Student: The target is citrate lyase acyl carrier protein from Sporomusaceae: MVLQTTAQAGTLESSDVMITVSPLPAGSGVEMELTSVVMKQYGEQIRSLMLEMLQEAQLTDVKLLVNDRGALECTLRARLTTALRRSCDEA

The starting nanobody, numbered sequentially, is: QVQLQESGGGLVQAGGSLRLSCAASGSSETIITMGWYRQAPGKQREFVAISGSYRNNYAGSVKGRFTISRDNAKNTVYLQMNSLEPEDTAVYYCNVLSSEQTYWGQGTQVTVSA

In silico complex, binder last:
Amino acid sequence: MVLQTTAQAGTLESSDVMITVSPLPAGSGVEMELTSVVMKQYGEQIRSLMLEMLQEAQLTDVKLLVNDRGALECTLRARLTTALRRSCDEA
Amino acid sequence: QVQLQESGGGLVQAGGSLRLSCAASGSSETIITMGWYRQAPGKQREFVAISGSYRNNYAGSVKGRFTISRDNAKNTVYLQMNSLEPEDTAVYYCNVLSSEQTYWGQGTQVTVSA
């Protein structure tokens, strides 16, 4: 998977998450910023899920911004999947 | 906080082998991925290999020659580097992504002479 451009998916509505993905220069590694209404309770789990999905997608140099409003795991997965697809589907 | 200890670098002739190690210690953080990047003099740092929960990924230039492996009981990642070429000369950096943050090692020099 090769990211072409910055892309977003999701909303800031209750029980949703806004995910922004951006390609970074080669060698940057993975960078992530996470904000969540449940940060203390679930922040580590959300970060771990996002990082595991990026590794599964074979992404090595990417920035992820995650603004979570209480999304379920299935919503987190769906929004990241969509954001990654949109980043790859540049015209 | 996670502390990284890298070892295994050095000087080797072309066609030779080296094994790098990176041990992560000092924290209850969950380790998600462990891997290696490298930077040759005057060049941009580049990805080499990464070990995750389900699969390993390699840069095209090292695929088939380098093997990454991980001992989860010791939180240690290894990079077996075979068929080394002068172009593999670089400082190799351990990269660890945990449940809490990102860590980079100090780097270990690998020099491959013709």
């Amino acid at each position: 998977m090769v990211l072409q451009t910055t892309a977003q998916a999701g909303t800031l509505e209750s029980s949703d998450v806004m995910i922004t993905v951006s390609p970074l220069p080669a060698g940057s590694g993975v960078e992530m910023e996470l904000t969540s209404v449940v940060m203390k309770q679930y922040g580590e789990q959300i970060r771990s899920l996002m990082l595991e999905m990026l590794q599964e997608a074979q992404l090595t140099d990417v920035k992820l911004l995650v603004n979570d409003r209480g999304a379920l795991e299935c919503t987190l997965r769906a929004r990241l999947t969509t954001a990654l697809r949109r980043s790859c589907d540049e015209a | 906080q996670v502390q990284l200890q890298e070892s295994g670098g050095g000087l080797v002739q072309a066609g030779g082998s080296l094994r790098l190690s990176c041990a992560a210690s000092g924290s209850s953080e969950t380790i998600i991925t462990m891997g290696w990047y490298r930077q040759a003099p005057g060049k941009q740092r580049e990805f080499v290999a990464i070990s995750g929960s389900y699969r390993n990924n390699y840069a095209g230039s090292v695929k088939g020659r380098f093997t990454i492996s991980r001992d989860n009981a010791k939180n240690t990642v290894y990079l077996q580097m075979n068929s080394l070429e002068p172009e593999d000369t670089a400082v190799y950096y351990c990269n660890v992504l945990s449940s809490e943050q990102t860590y980079w090692g100090q780097g270990t020099q690998v020099t491959v002479s013709a």

Tutor: All structures and binding changes here are computational predictions, not observations.

Student: What happens with the nanobody substitutions leucine 97 to valine, serine 98 to glutamate and serine 99 to isoleucine?

Tutor: They are predicted to diminish binding greatly. In the starting CDR3, Leu97 rests against target Val30 and Leu51, and Ser98 makes a backbone hydrogen bond to target Arg47. The variant cannot be placed reliably, so the cause is unclear.

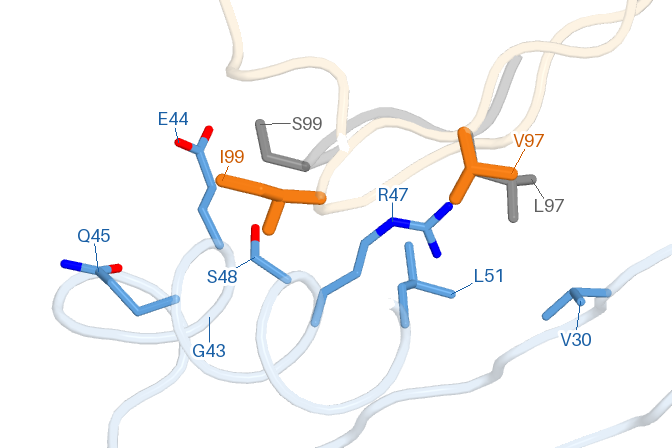
Binder Ser99Ile and Leu97Val on the earlier pose near target Val30, Arg47 and Leu51, with old side chains gray, new ones orange and target residues blue. In every panel, a dashed line is a polar contact in that particular model; the discussion ignores those that don't recur across predictions.

Student: And asparagine 57 to tyrosine, leucine 97 to phenylalanine and glutamine 101 to glutamate?

Tutor: This variant comes out far behind in the prediction, again without a dependable structure. Tyrosine replaces an amide that hydrogen-bonds to target Gln55's backbone, but no single substitution can be blamed.

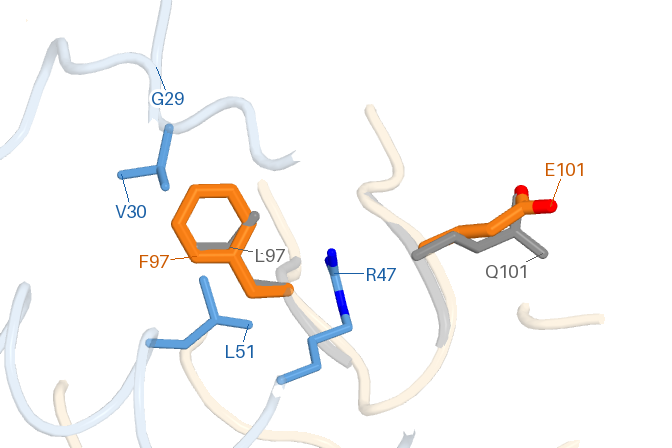
Binder Leu97Phe and Gln101Glu on the earlier pose, near target Val30, Arg47 and Leu51.

Student: What about isoleucine 32 to glycine, threonine 33 to tyrosine and serine 51 to aspartate?

Tutor: Binding is much less likely, by the model, and the pose is uncertain. Glycine removes a CDR1 side chain that covers target Ser48, Leu51 and Glu52, plausibly a costly loss.

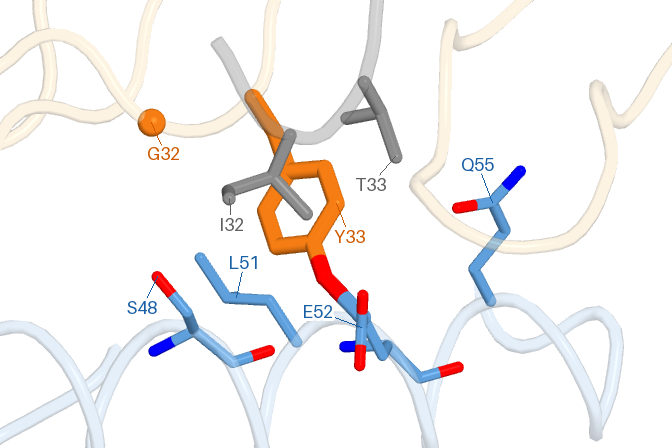
Binder Thr33Tyr and Ile32Gly near target Ser48, Leu51, Glu52 and Gln55.

Student: Serine 51 to arginine with glycine 52 to glutamate?

Tutor: The pair falls far behind in the prediction. Both small CDR2 residues only graze target Gln55. Long, charged replacements may not fit, though no trustworthy pose shows this.

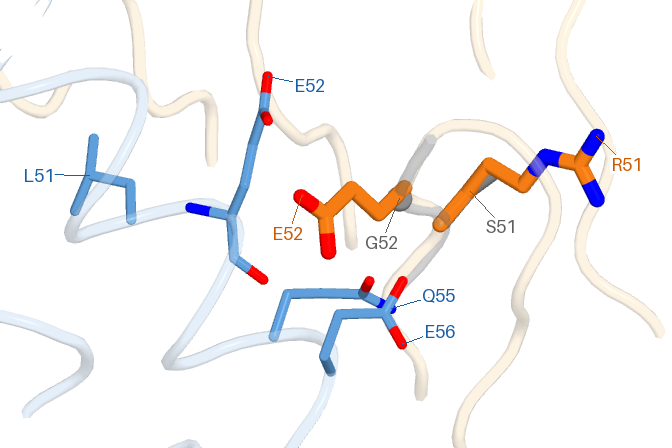
Binder Gly52Glu and Ser51Arg on the earlier pose, near target Glu52, Gln55 and Glu56.

Student: How about isoleucine 32 to leucine and tyrosine 54 to lysine?

Tutor: These are predicted to boost binding, making this the working design. Leu32 keeps target Ser48 and Leu51, trading Glu52 for Arg47. Tyr54 hardly reached the target, whereas Lys54 lies against its Glu52, where positive charge should suit. Binder Thr30 also gains a hydrogen bond to target Glu44. Either substitution could be responsible.

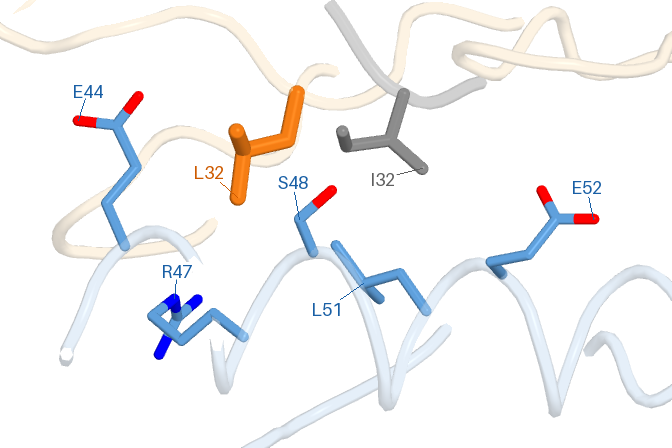
Binder Ile32Leu near target Arg47, Ser48 and Leu51.

Student: Next, leucine 97 to phenylalanine with glutamine 101 to serine?

Tutor: The variant comes out ahead in the prediction and becomes the working design. Phe97 adds target Met32 to Val30 and Leu51, extending a hydrophobic contact, and binder Lys54 forms a salt bridge with target Glu52. Neither Gln101 nor Ser101 holds a steady contact, but serine may still contribute.

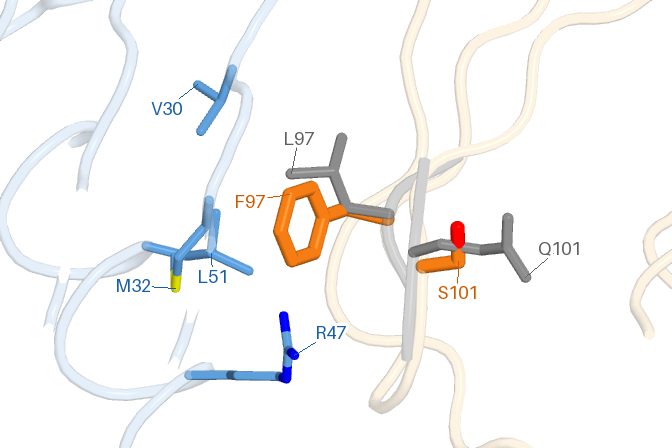
Binder Leu97Phe and Gln101Ser near target Val30, Met32, Arg47 and Leu51.

Student: Isoleucine 50 to threonine and glutamate 100 to methionine?

Tutor: Predicted binding is sharply diminished. Smaller Thr50 loses isoleucine's contact with target Gln55, and binder Arg55 loses its backbone hydrogen bond there. Position 100 only brushes target Arg47 either way, so the visible damage centres on target Gln55.

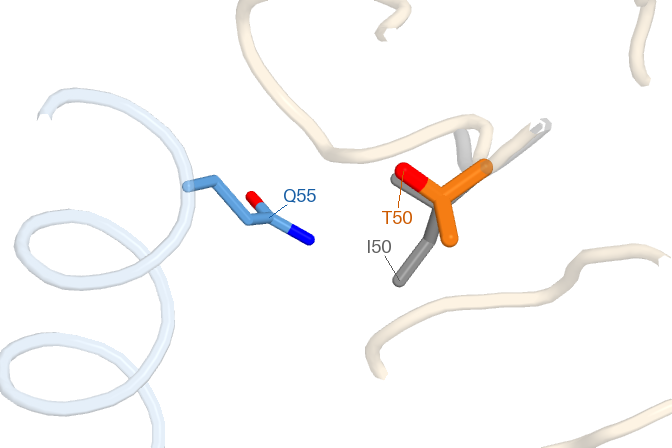
Binder Ile50Thr beside target Gln55.

Student: What of isoleucine 50 to leucine with arginine 55 to glutamate?

Tutor: By the model, this is far less likely to bind. Leu50 still meets target Gln55. Binder Glu55 keeps the backbone hydrogen bond but loses arginine's packing against target Gln55 and Glu56. Repulsion from Glu56 is a plausible reason.

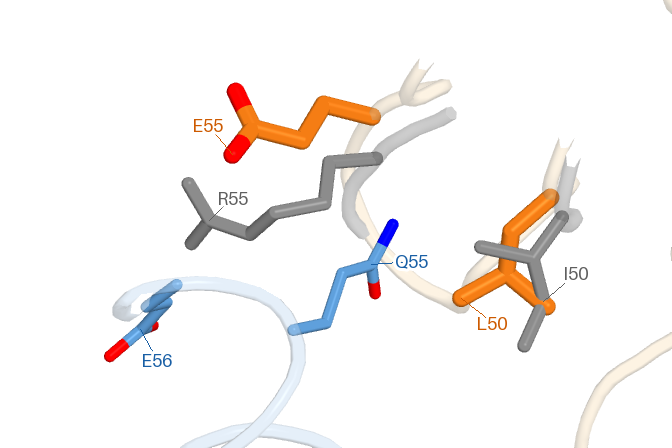
Binder Arg55Glu and Ile50Leu near target Gln55 and Glu56.

Student: And arginine 55 to valine with phenylalanine 97 to tyrosine?

Tutor: The prediction is about level, so the working design stays. Val55 also keeps the backbone bond without the packing, suggesting arginine is dispensable. Tyr97 gives up target Met32 but hydrogen-bonds to target Val30's backbone.

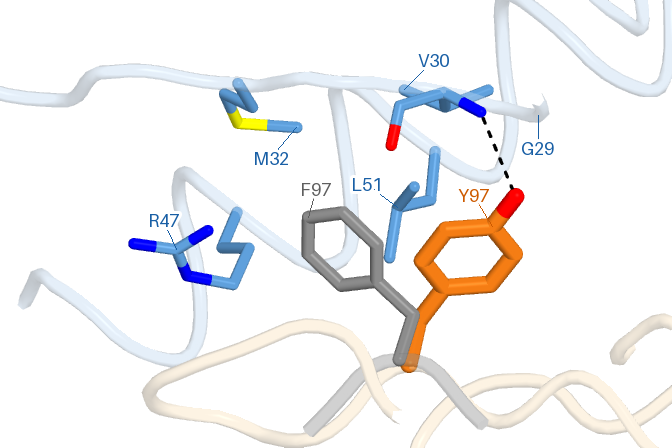
Binder Phe97Tyr near target Val30, Met32 and Leu51.

Student: Threonine 30 to arginine and serine 51 to tyrosine?

Tutor: That comes out behind in the prediction. Arg30 turns threonine's hydrogen bond with target Glu44 into a salt bridge, but Tyr51 finds no lasting contact and binder Leu32 leaves target Ser48. An added charge pair guarantees nothing.

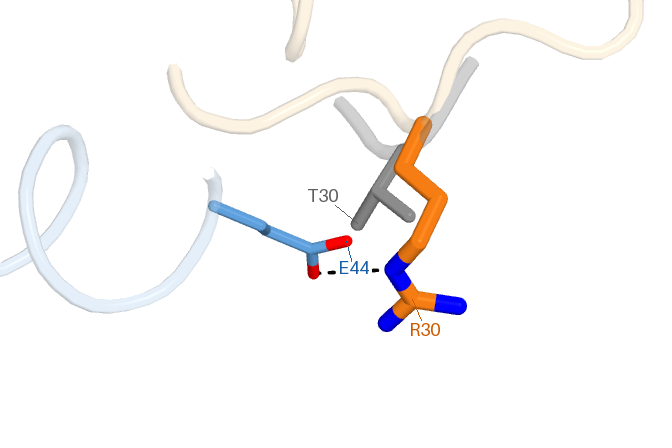
Binder Thr30Arg beside target Glu44.

Student: What about serine 99 to threonine and glutamate 100 to arginine?

Tutor: They are predicted to diminish binding heavily. Thr99 preserves serine's contacts with target Glu44 and Arg47. Arg100 drops a faint contact with target Arg47, perhaps through repulsion, and binder Thr33 leaves target Leu51. The contacts hardly explain so large a fall.

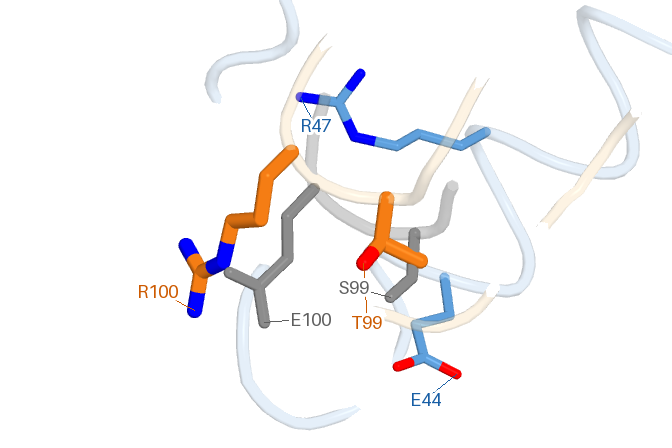
Binder Ser99Thr and Glu100Arg near target Glu44 and Arg47.

Student: Leucine 32 to tyrosine with glycine 52 to phenylalanine?

Tutor: This lands far behind in the prediction. Phe52 spreads across target Ser48, Leu51, Glu52 and Gln55, but Tyr32 loses target Ser48 and binder Lys54 loses its salt bridge. The rings may crowd the helix and displace better contacts.

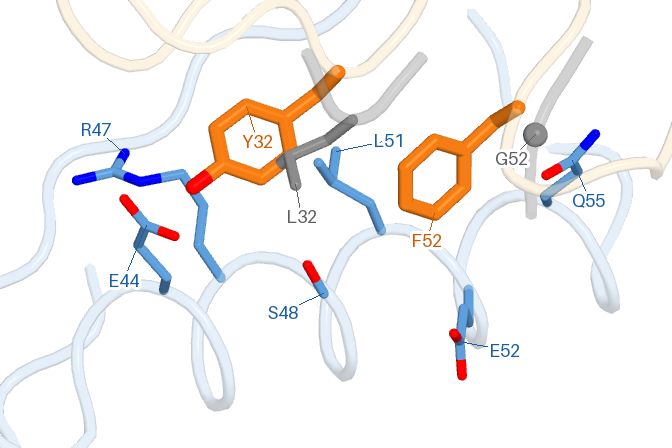
Binder Leu32Tyr and Gly52Phe near target Ser48, Leu51, Glu52 and Gln55.

Student: And lysine 54 to asparagine with phenylalanine 97 to tyrosine?

Tutor: Predicted binding is essentially unchanged, and neither is kept. Asn54 gives up the bridge to target Glu52, and Tyr97 loses target Met32. Binder Tyr37 gains a hydrogen bond to target Asp61, possibly compensating.

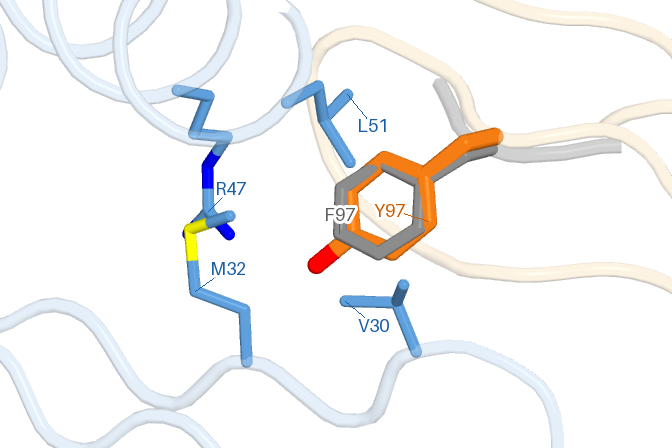
Binder Phe97Tyr near target Val30, Met32 and Leu51.

Student: Asparagine 56 to glutamine, asparagine 57 to phenylalanine and serine 99 to leucine?

Tutor: The model finds binding far less likely and gives no reliable placement. Phenylalanine cannot make Asn57's side-chain hydrogen bond to target Gln55, and Leu99 may be too bulky beside target Glu44.

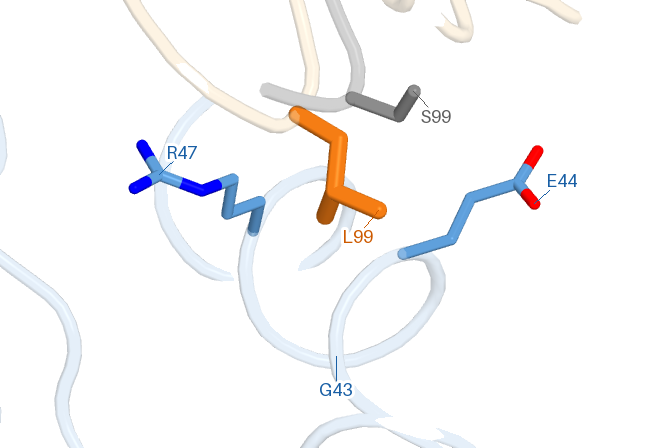
Binder Ser99Leu near target Gly43, Glu44 and Arg47.

Student: How about asparagine 56 to serine, asparagine 57 to serine and phenylalanine 97 to asparagine?

Tutor: Together they are predicted to boost binding, giving a new working design. Ser56 still only skims target Gln55, while Ser57 hydrogen-bonds to it. Asn97 keeps just target Leu51, but binder Thr102 regains a hydrogen bond to target Val30's backbone. Credit cannot be divided, though position 97 apparently needs no ring.

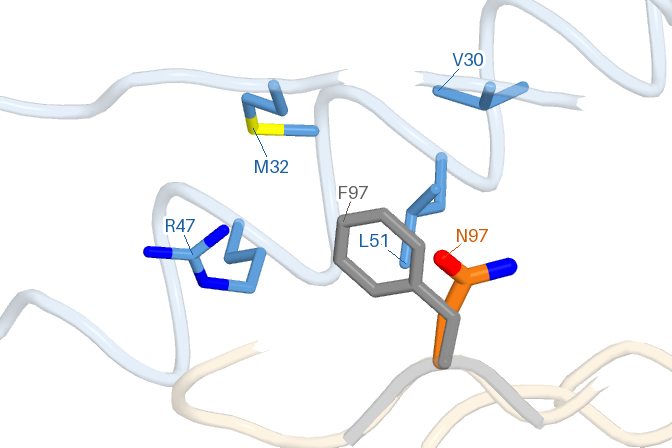
Binder Phe97Asn near target Val30, Met32 and Leu51.

Student: Threonine 33 to isoleucine and glutamate 100 to leucine?

Tutor: The variant trails badly in the prediction. Ile33 adds target Gln55 to Leu51, and Leu100 meets target Glu44. However, binder Thr30 loses Glu44 and binder Leu32 loses target Arg47, so new CDR3 hydrogen bonds may come at CDR1's expense.

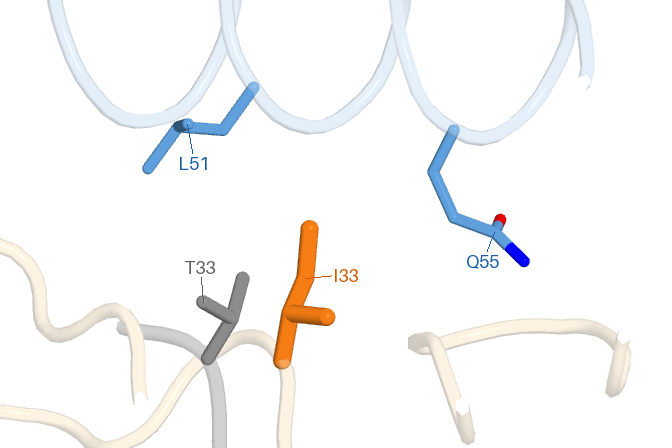
Binder Thr33Ile near target Leu51 and Gln55.

Student: And serine 56 to valine, serine 57 to valine and threonine 102 to isoleucine?

Tutor: Much less likely to bind, by the model. Without hydroxyls, positions 57 and 102 lose their hydrogen bonds to target Gln55 and Val30, and binder Arg55's backbone bond goes too. These sites seem to prefer polar partners.

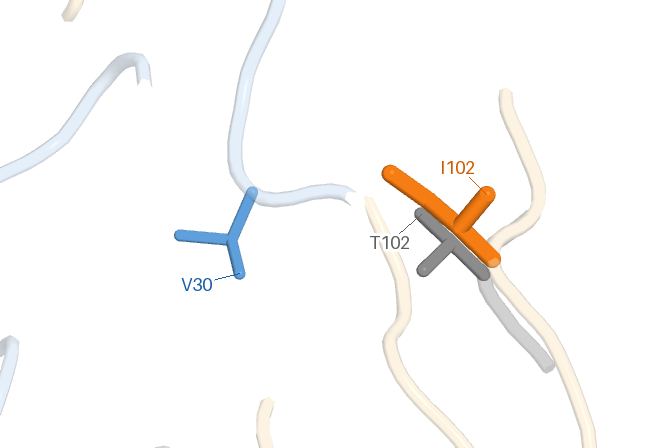
Binder Thr102Ile beside target Val30.

Student: Which design is best overall?

Tutor: The working design carrying Leu32, Lys54, Ser56, Ser57, Asn97 and Ser101, far ahead of the start in the prediction: QVQLQESGGGLVQAGGSLRLSCAASGSSETILTMGWYRQAPGKQREFVAISGSKRSSYAGSVKGRFTISRDNAKNTVYLQMNSLEPEDTAVYYCNVNSSESTYWGQGTQVTVSA

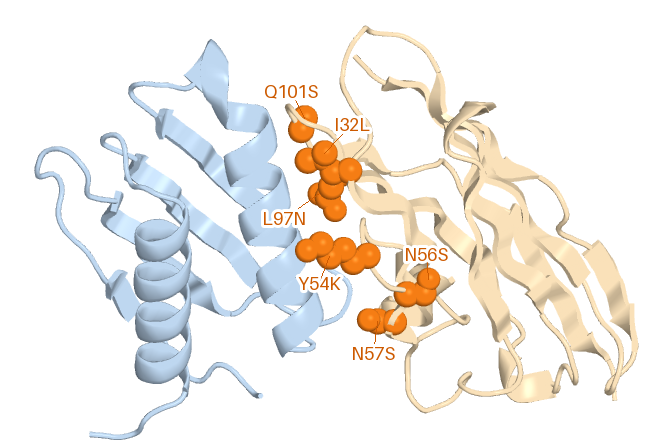
The final complex, target pale blue and binder pale orange, with side chains that differ from the start as orange spheres.

Student: What does this target want from a binder?

Tutor: The predictions favor close coverage of its helix from Glu44 to Glu56. Binder Leu32, Thr33 and Asn97 surround target Leu51, while small hydroxyl residues at binder 30 and 99 meet target Glu44. Target Gln55 suits an aliphatic side chain at binder 50, a backbone hydrogen bond from 55 and a small polar residue at 57. Binder Lys54 and Arg55 complement target Glu52 and Glu56, though each can be replaced by a neutral residue in a level variant.

Beside the helix, binder Thr102 hydrogen-bonds to target Val30, and framework Tyr37, Arg45, Phe47 and Trp104 hold the target's loops around Gly27 and Thr60.

The predictions disfavor bulk at binder 51 and 52, negative charge at 55, hydrophobic replacements at 57 and 102, and replacing Ser99 or Glu100. These substitutions all came with others, so each warning is an inference.